# Redesigning a nanobody against rubrerythrin

The target is rubrerythrin, or possibly one domain of it: MIKKYSKLMIEEITSADNYINMACKMKSTDEETAENFFEMAKQELHHKDILDHALKNIIDECEDENKAEAMNVIYDFMKDIIADMEAPVLAKMKTFN

The starting nanobody, numbered sequentially along its chain: QVQLQESGGGLVQPGGSLRLSCAASGSITDDDIVGWYRQAPGKQREPVAISFSERITNYAEPVKGRFTISRDNAQNKVYLQMNSLKPEDTAVYYCWLLEDPDEEFSWGQGTQVTVSS

Co-folded model of the target and the binder:
């Protein structure tokens, strides 16, 4: 589940980035469509947050000490990767309003 | 369960390079997460590098820019290229593998890296 959740989180951020790029492109020519893409980007980031909570719960429930340590390392690195991917999406959303 | 065997450790001078190899007894796919830990005497085990896929990797801050994780899925191997080695890099290095879908965690026995004059 950890690998599957991590990959799904990356896919949600990638989708959010695609949507916010479309929103920014459309803003000056079709504001209604731009707002719809902006909302879609927000929804994808919410999906990512849901997946993150589920993943953290899986890790917190692990009783094997060595496995739990490895899972926490994976989670920490995954969070760093997610943060690097998410930062430009959030910046674009802030610019959009 | 996949068995992992590290190799390529040894004694090297500061500024030198080593390439660690990790051979897996089973298939490594792009869906598998692989990585490296290290543990120095008297210290906690610490992360070194992770590969989520061939294209998505990350590194612990002390090794960024000096170490490179890679994988050869066709040969079921994981590598750690270590450049510009420092005495602080002295540790036992362990590779690990988290398999999908069963999330079986495997890791090896470790290989010693010693950076000393």
């Amino acid at each position: 589940m950890i690998k599957k959740y991590s990959k799904l989180m990356i896919e949600e951020i990638t989708s959010a980035d695609n949507y916010i790029n479309m929103a920014c492109k459309m803003k000056s020519t079709d504001e209604e469509t731009a707002e719809n893409f902006f909302e879609m980007a927000k929804q994808e980031l919410h999906h990512k947050d849901i997946l993150d909570h589920a993943l953290k719960n899986i890790i917190d429930e692990c009783e094997d000490e060595n496995k739990a340590e490895a899972m926490n390392v994976i989670y920490d690195f995954m969070k760093d990767i997610i943060a690097d991917m998410e930062a430009p999406v959030l910046a674009k959303m802030k610019t959009f309003n | 369960q996949v068995q992992l065997q590290e190799s390529g450790g040894g004694l090297v001078q500061p500024g030198g390079s080593l390439r660690l190899s990790c051979a897996a007894s089973g298939s490594i796919t792009d869906d598998d997460i692989v990585g490296w830990y290290r543990q120095a005497p008297g210290k906690q085990r610490e992360p070194v590098a992770i590969s989520f896929s061939e294209r998505i990797t990350n590194y612990a801050e002390p090794v960024k820019g000096r170490f490179t994780i890679s994988r050869d899925n066709a040969q079921n191997k994981v590598y750690l290229q270590m450049n510009s080695l420092k005495p602080e890099d002295t540790a036992v290095y362990y590779c690990w593998l988290l398999e999908d879908p069963d999330e079986e965690f495997s890791w090896g026995q470790g290989t010693q890296v010693t950076v000393s004059s």

All structures and effects on binding here were computed from a model's view of the interface, not measured.

## Design 1: D31Y, I33Y, D100Y

In CDR1, Asp31 hydrogen-bonded to target Lys3 and formed a salt bridge with Lys7. Binder Ile33 and CDR3's Asp100 both lay against target Lys3. With tyrosine at all three positions, computed binding went down. No reliable pose emerged, leaving the responsible substitution unclear.

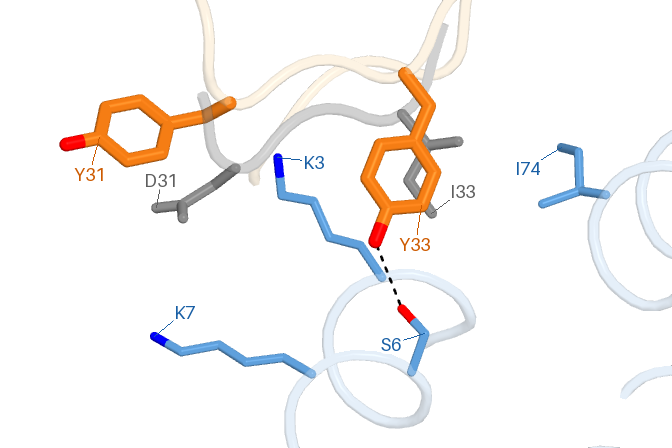
I33Y and D31Y near target Lys3 and Lys7, with old side chains gray, new ones orange and target residues blue. Here and below, any dashes link polar atoms that lie close in one sampled model; only those that persist from model to model count as bonds in the text.

## Design 2: I56D, T57F, F105V

CDR2's Ile56 touched target Ile10 and Ile81, Thr57 grazed Ile81, and CDR3's Phe105 met Ala70. Predicted binding was essentially unchanged, so the starting sequence remained the template. The pose shifted: Asp56 and Phe57 made no lasting contact, while Val105 reached target Ala70 and Ile74, perhaps compensating.

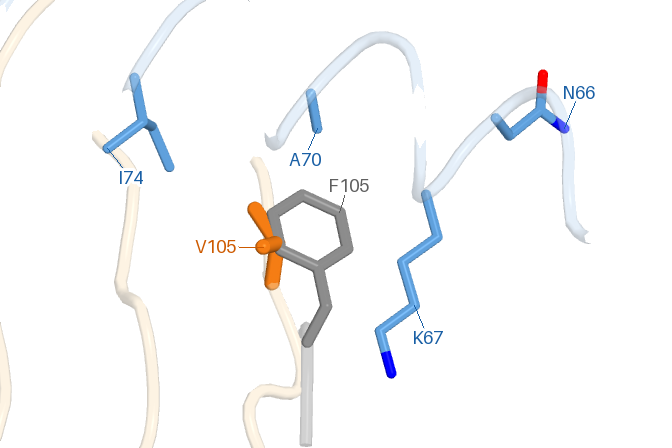
F105V near target Ala70 and Ile74.

## Design 3: D30S, I50D, F52N

CDR1's Asp30 brushed target Lys3. In CDR2, Ile50 rested on target Phe77, and Phe52 on Ser6, Met78 and Ile81. The modelled interaction got much weaker, with no dependable pose. Polar side chains probably suited this greasy patch poorly.

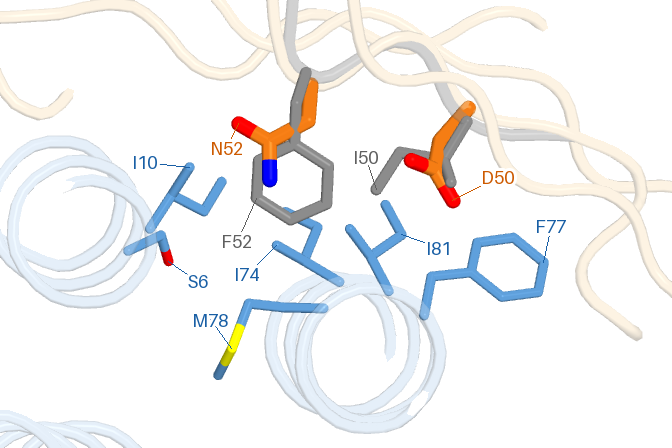
F52N and I50D, overlaid on the template's pose, near target Phe77, Met78 and Ile81.

## Design 4: S53T, L98Y, E103M

CDR2's Ser53 had no stable contact. In CDR3, Leu98 touched target Ile74, and Glu103 hydrogen-bonded to the backbone of Met1 and Ile2. These substitutions were predicted to strengthen binding, and this became the template.

Tyr98 took over those hydrogen bonds and packed against target Ile2 and Ile74. Met103 reached target Met1, Ile58 and Met71, with a backbone hydrogen bond to Lys67, while Thr53 only skimmed Lys3. The added hydrophobic contact plausibly drove the gain.

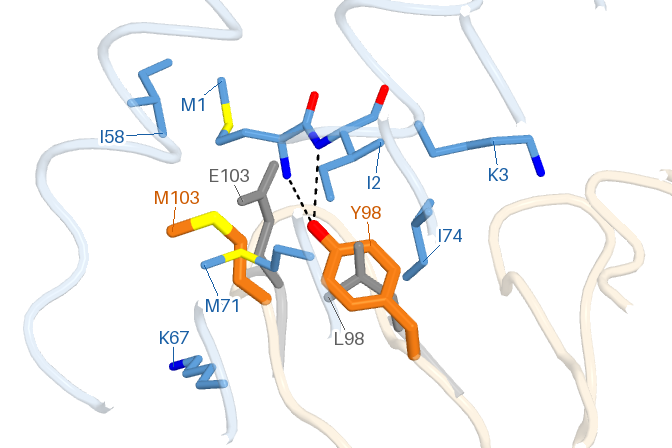
E103M and L98Y near target Met1, Ile2, Ile58 and Met71.

## Design 5: Y98P, P101E, M103L

Tyr98 and Met103 held the contacts just described, and neighboring Pro101 grazed target Met1. The combination was expected to hurt binding and was dropped. Pro98 retained only target Ile74, Leu103 no longer reached Met1 or Ile58, and Glu101 stayed peripheral. Shorter reach at 98 and 103 was a likely cause.

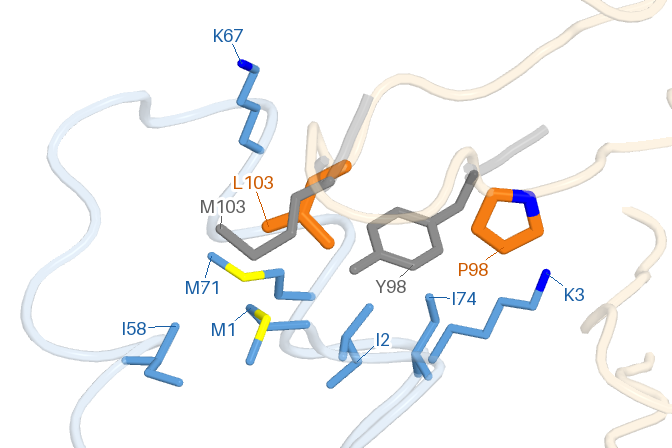
M103L and Y98P near target Ile2, Ile58 and Ile74.

## Design 6: F52V, Y59V, W96F

Phe52 now covered target Ile74, Phe77, Met78 and Ile81. CDR2's Tyr59 brushed target Phe77, and CDR3's Trp96 touched Ile74. The modelled interaction weakened. Val59 and Phe96 preserved their contacts, but Val52 kept only Met78 of that patch, suggesting that it was too small.

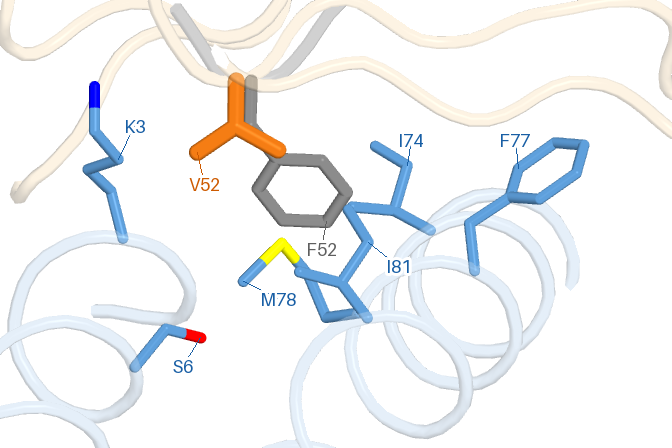
F52V near target Ile74, Phe77, Met78 and Ile81.

## Design 7: I33W, Y59F, D100Y

Ile33 lay against target Lys3 and Tyr59 skimmed Phe77, while Asp100 now hydrogen-bonded to the target backbone from Met1 through Lys4. Computed binding fell sharply, and no convincing pose was found. A carboxylate suits the exposed backbone NH groups at a helix's start, which tyrosine probably could not cap as well. Trp33 may also have crowded the site.

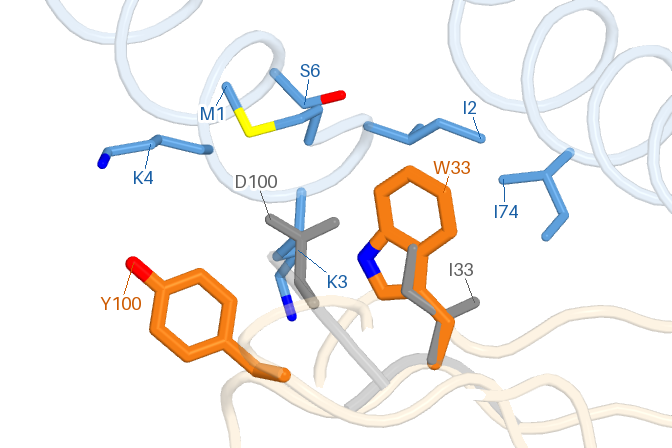
I33W and D100Y, overlaid on the template's pose, near target Met1 through Lys4.

## Design 8: D32F

CDR1's Asp32 made only glancing contact with target Lys3. Computed binding went up, and Phe32 joined the template. The contacts did not explain why: Phe32 was just as peripheral, and binder Asp31 lost its salt bridge to target Lys7.

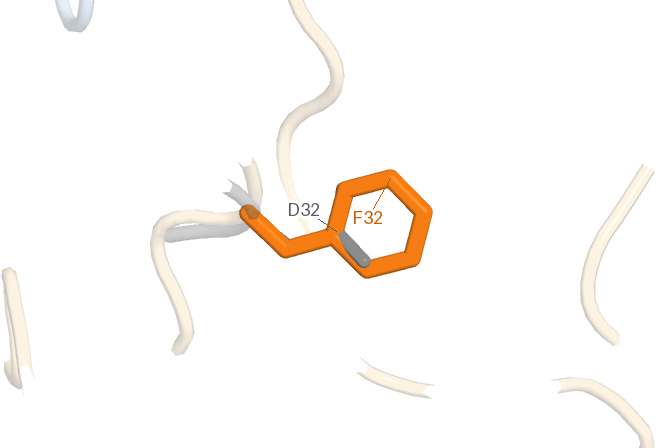
D32F, with no target residue close enough to draw.

## Design 9: F52Y, Y98F, P101E

Phe52 covered the hydrophobic patch around target Met78, Tyr98 hydrogen-bonded to the backbone of Met1 and Ile2, and Pro101 grazed Met1. The modelled interaction got stronger, and all three substitutions entered the template.

Tyr52 kept the ring's packing and added hydrogen bonds to the backbone of target Ile74 and Met78. Phe98 gave up its hydrogen bonds but still touched target Ile2, Met71 and Ile74, while binder Asp100 gained a backbone-to-backbone hydrogen bond with target Met1. Glu101 remained marginal. The new hydrogen bonds may have helped, though no substitution was tested alone.

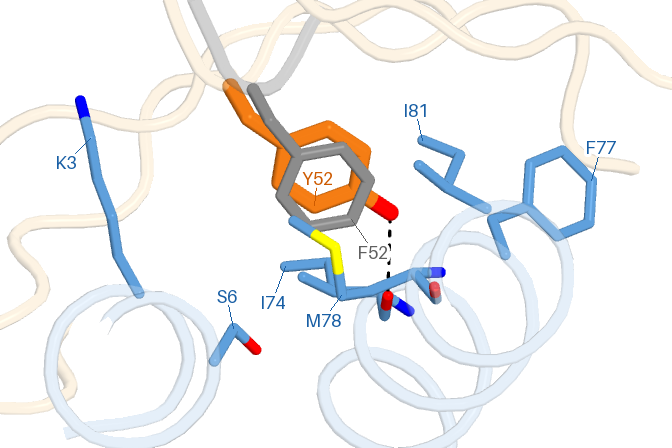
F52Y near target Ile74, Phe77, Met78 and Ile81.

## Design 10: Y59L, E104L, F105L

Tyr59 brushed target Phe77. In CDR3, Glu104 formed a salt bridge with target Lys67, and Phe105 now spanned Lys67, Ala70, Met71 and Ile74. Predicted binding dropped steeply. Leu59 and Leu104 made no lasting contact, and Leu105 lost target Met71 and Ile74. Both the missing charge pair and the thinner packing probably mattered.

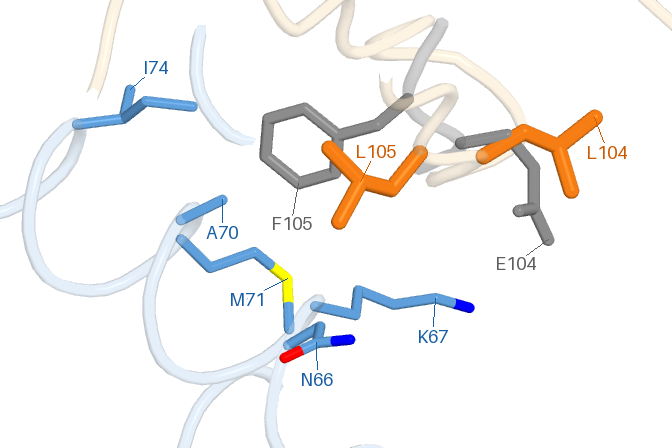
F105L and E104L near target Lys67, Met71 and Ile74.

## Design 11: F32L, D100Y, F105Y

Phe32 skimmed target Lys3, Asp100 capped the target's N-terminus, and Phe105 lay along the helix carrying Ala70. This trio was expected to hurt binding badly, and it yielded no trustworthy pose. Every design containing Tyr100 ended that way, which pointed to the lost cap without isolating it.

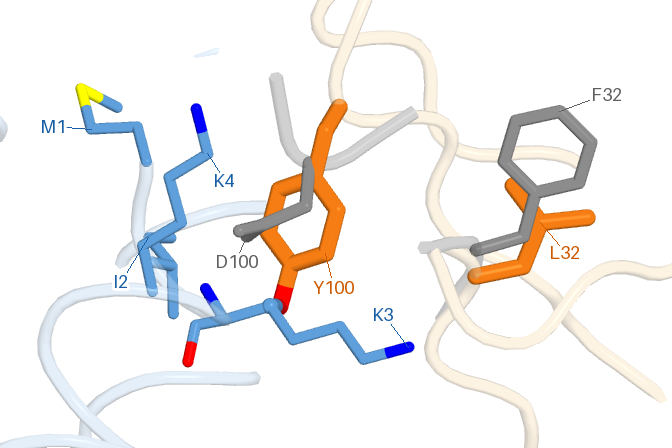
D100Y and F32L near target Met1 through Lys4.

## Design 12: D31Y, T53S, F105I

Asp31 and Thr53 only grazed target Lys3, whereas Phe105 packed broadly from Lys67 to Ile74. The modelled interaction became far weaker. Tyr31 and Ser53 stayed marginal, but Ile105 merely brushed target Ala70, making the missing ring the likeliest cause.

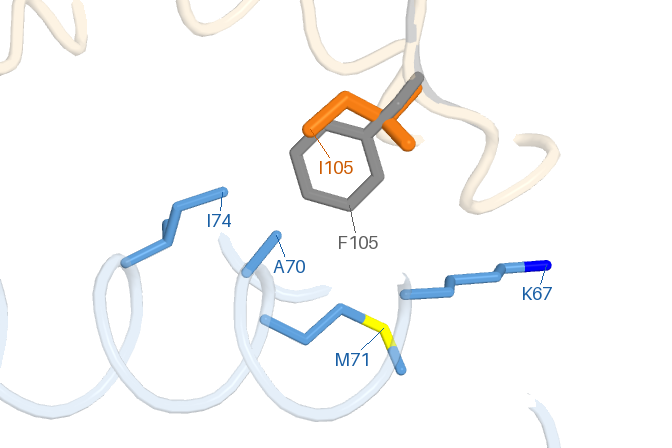
F105I near target Lys67, Ala70, Met71 and Ile74.

## Design 13: T53S, Y59N, F105L

Thr53 and Tyr59 lightly touched target Lys3 and Phe77, respectively, and Phe105 had its broad footprint. Computed binding went down a long way. Leu105 held target Lys67 and Ala70 but missed Met71 and Ile74. Binder Asn58 also lost a hydrogen bond to target Phe77's backbone, so the damage may have extended to CDR2.

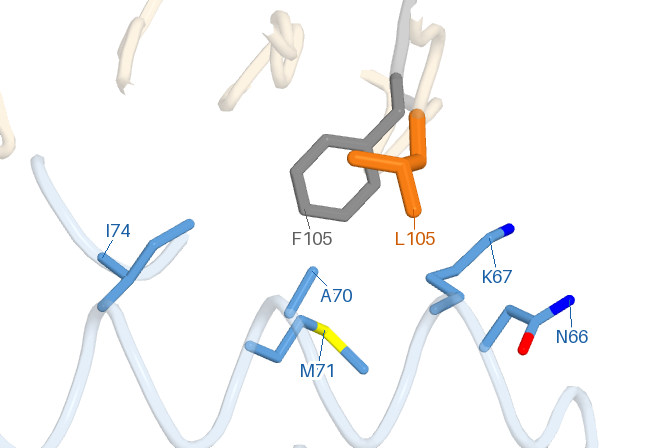
F105L near target Lys67, Ala70, Met71 and Ile74.

## Design 14: D30E, M103L, F105I

Asp30 made a backbone hydrogen bond with target Lys3, Met103 reached Met1, Ile58 and Met71, and Phe105 spanned Lys67 to Ile74. The substitutions were predicted to weaken binding. Glu30 kept the bond, but Leu103 lost target Ile58 and Ile105 only grazed Ala70. Branched side chains apparently filled this surface less well.

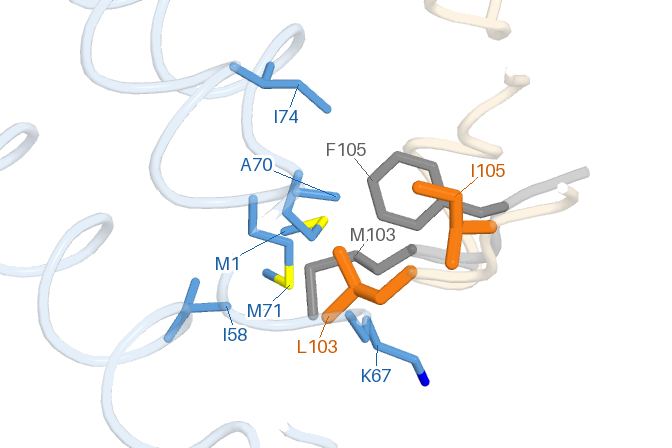
M103L and F105I near target Ile58, Ala70 and Met71.

## Design 15: F105V

Here only Phe105 changed, along with its hold on target Lys67, Ala70, Met71 and Ile74. Computed binding declined. Val105 retained just Lys67, and new polar contacts from framework Arg45 to target Asn66 and Glu69 did not make up the difference. Valine had perhaps been tolerated in design 2 because the ring then touched only Ala70, and the pose shifted.

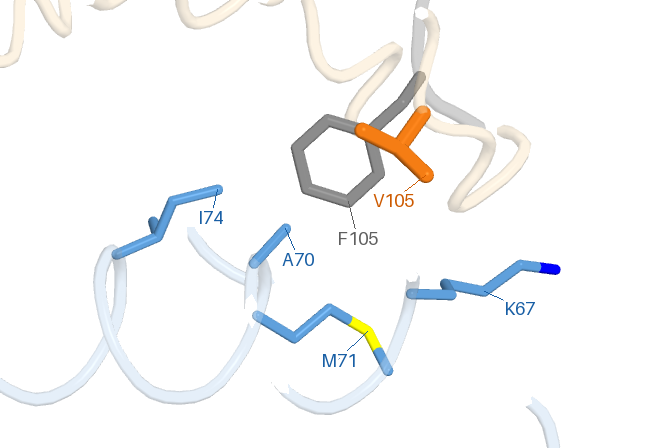
F105V near target Lys67, Ala70, Met71 and Ile74.

## Design 16: Y52Q, N58M, D100T

Tyr52 and Asn58 combined packing with hydrogen bonds to the target backbone around Phe77, while Asp100 capped the target's N-terminus. A large loss of binding was predicted, with no credible pose. Removing a ring, an amide and a carboxylate probably disrupted both regions at once.

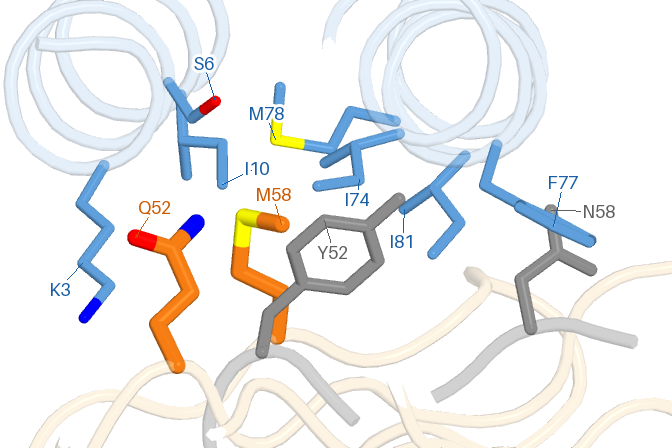
Y52Q and N58M near target Phe77, Met78 and Ile81.

## Design 17: F32D, Y52F, M103E

Phe32 brushed target Lys3, Tyr52 hydrogen-bonded to the backbone of Ile74 and Met78, and Met103 touched Met1, Ile58 and Met71. Restoring the starting residues made the modelled interaction much weaker. Phe52 kept its packing but lost those two bonds, and Glu103 lost its hydrophobic contacts. Both probably contributed, as did undoing D32F.

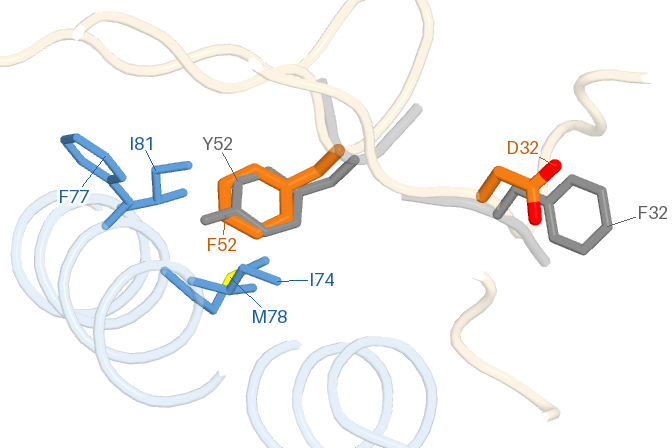
Y52F and F32D, with target Ile74, Phe77, Met78 and Ile81.

## Design 18: D31K, D100E, F105L

Asp31 skimmed target Lys3, Asp100 bonded to the backbone from Met1 through Lys4, and Phe105 spanned Lys67 to Ile74. Computed binding went down sharply. Lys31 stayed peripheral, Glu100 missed target Lys4, and Leu105 touched only Ala70. Binder Phe98 and Met103 also lost contacts, suggesting a looser CDR3 overall.

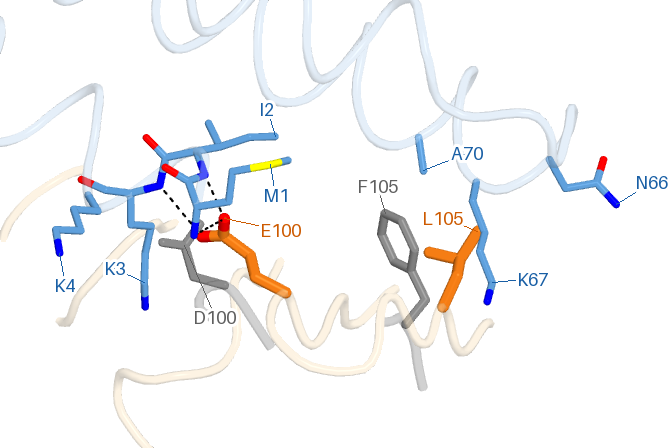
D100E and F105L near target Met1 through Lys4 and Ala70.

## What the predictions favor

Design 9 was the best, carrying D32F, F52Y, S53T, L98F, P101E and E103M. Its predicted binding was far stronger than the starting nanobody's, although confidence in the interface was only moderate.

Its sequence: QVQLQESGGGLVQPGGSLRLSCAASGSITDDFIVGWYRQAPGKQREPVAISYTERITNYAEPVKGRFTISRDNAQNKVYLQMNSLKPEDTAVYYCWLFEDEDMEFSWGQGTQVTVSS

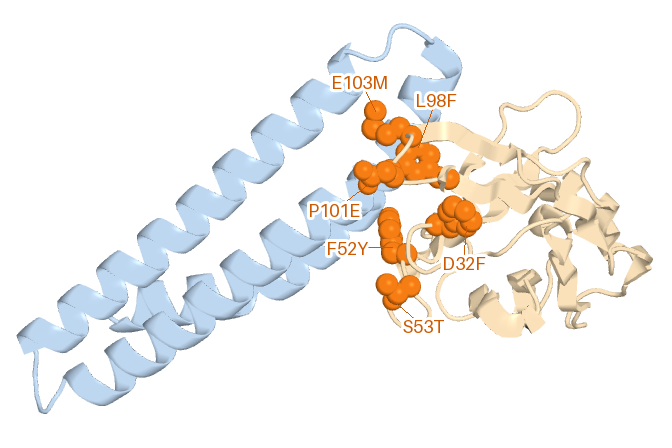
The final complex, with the target pale blue, the binder pale orange and substituted side chains as orange spheres.

The predictions favor a binder that covers the target's hydrophobic surface from Ala70 to Ile81 and caps its N-terminus. For packing, that means Phe105 against target Met71 and Ile74, an aromatic ring at binder position 98 beside target Ile2, and a long, nonpolar Met103 reaching target Ile58. Binder Ile50 and Tyr52 cover the patch around target Phe77, where tyrosine offers both a ring and hydrogen bonding.

The favored polar partners are Asp100 for the target's first backbone groups, Asn58 for Phe77's backbone and Glu104 for Lys67. Phe32 also helped computed binding, for unclear reasons.

The models argue against smaller aliphatic residues at binder position 105, small or non-aromatic ones at 52, charge at 50 or 103, and replacing Asp100. Apart from D32F and F105V, these preferences rest on substitutions made in combination.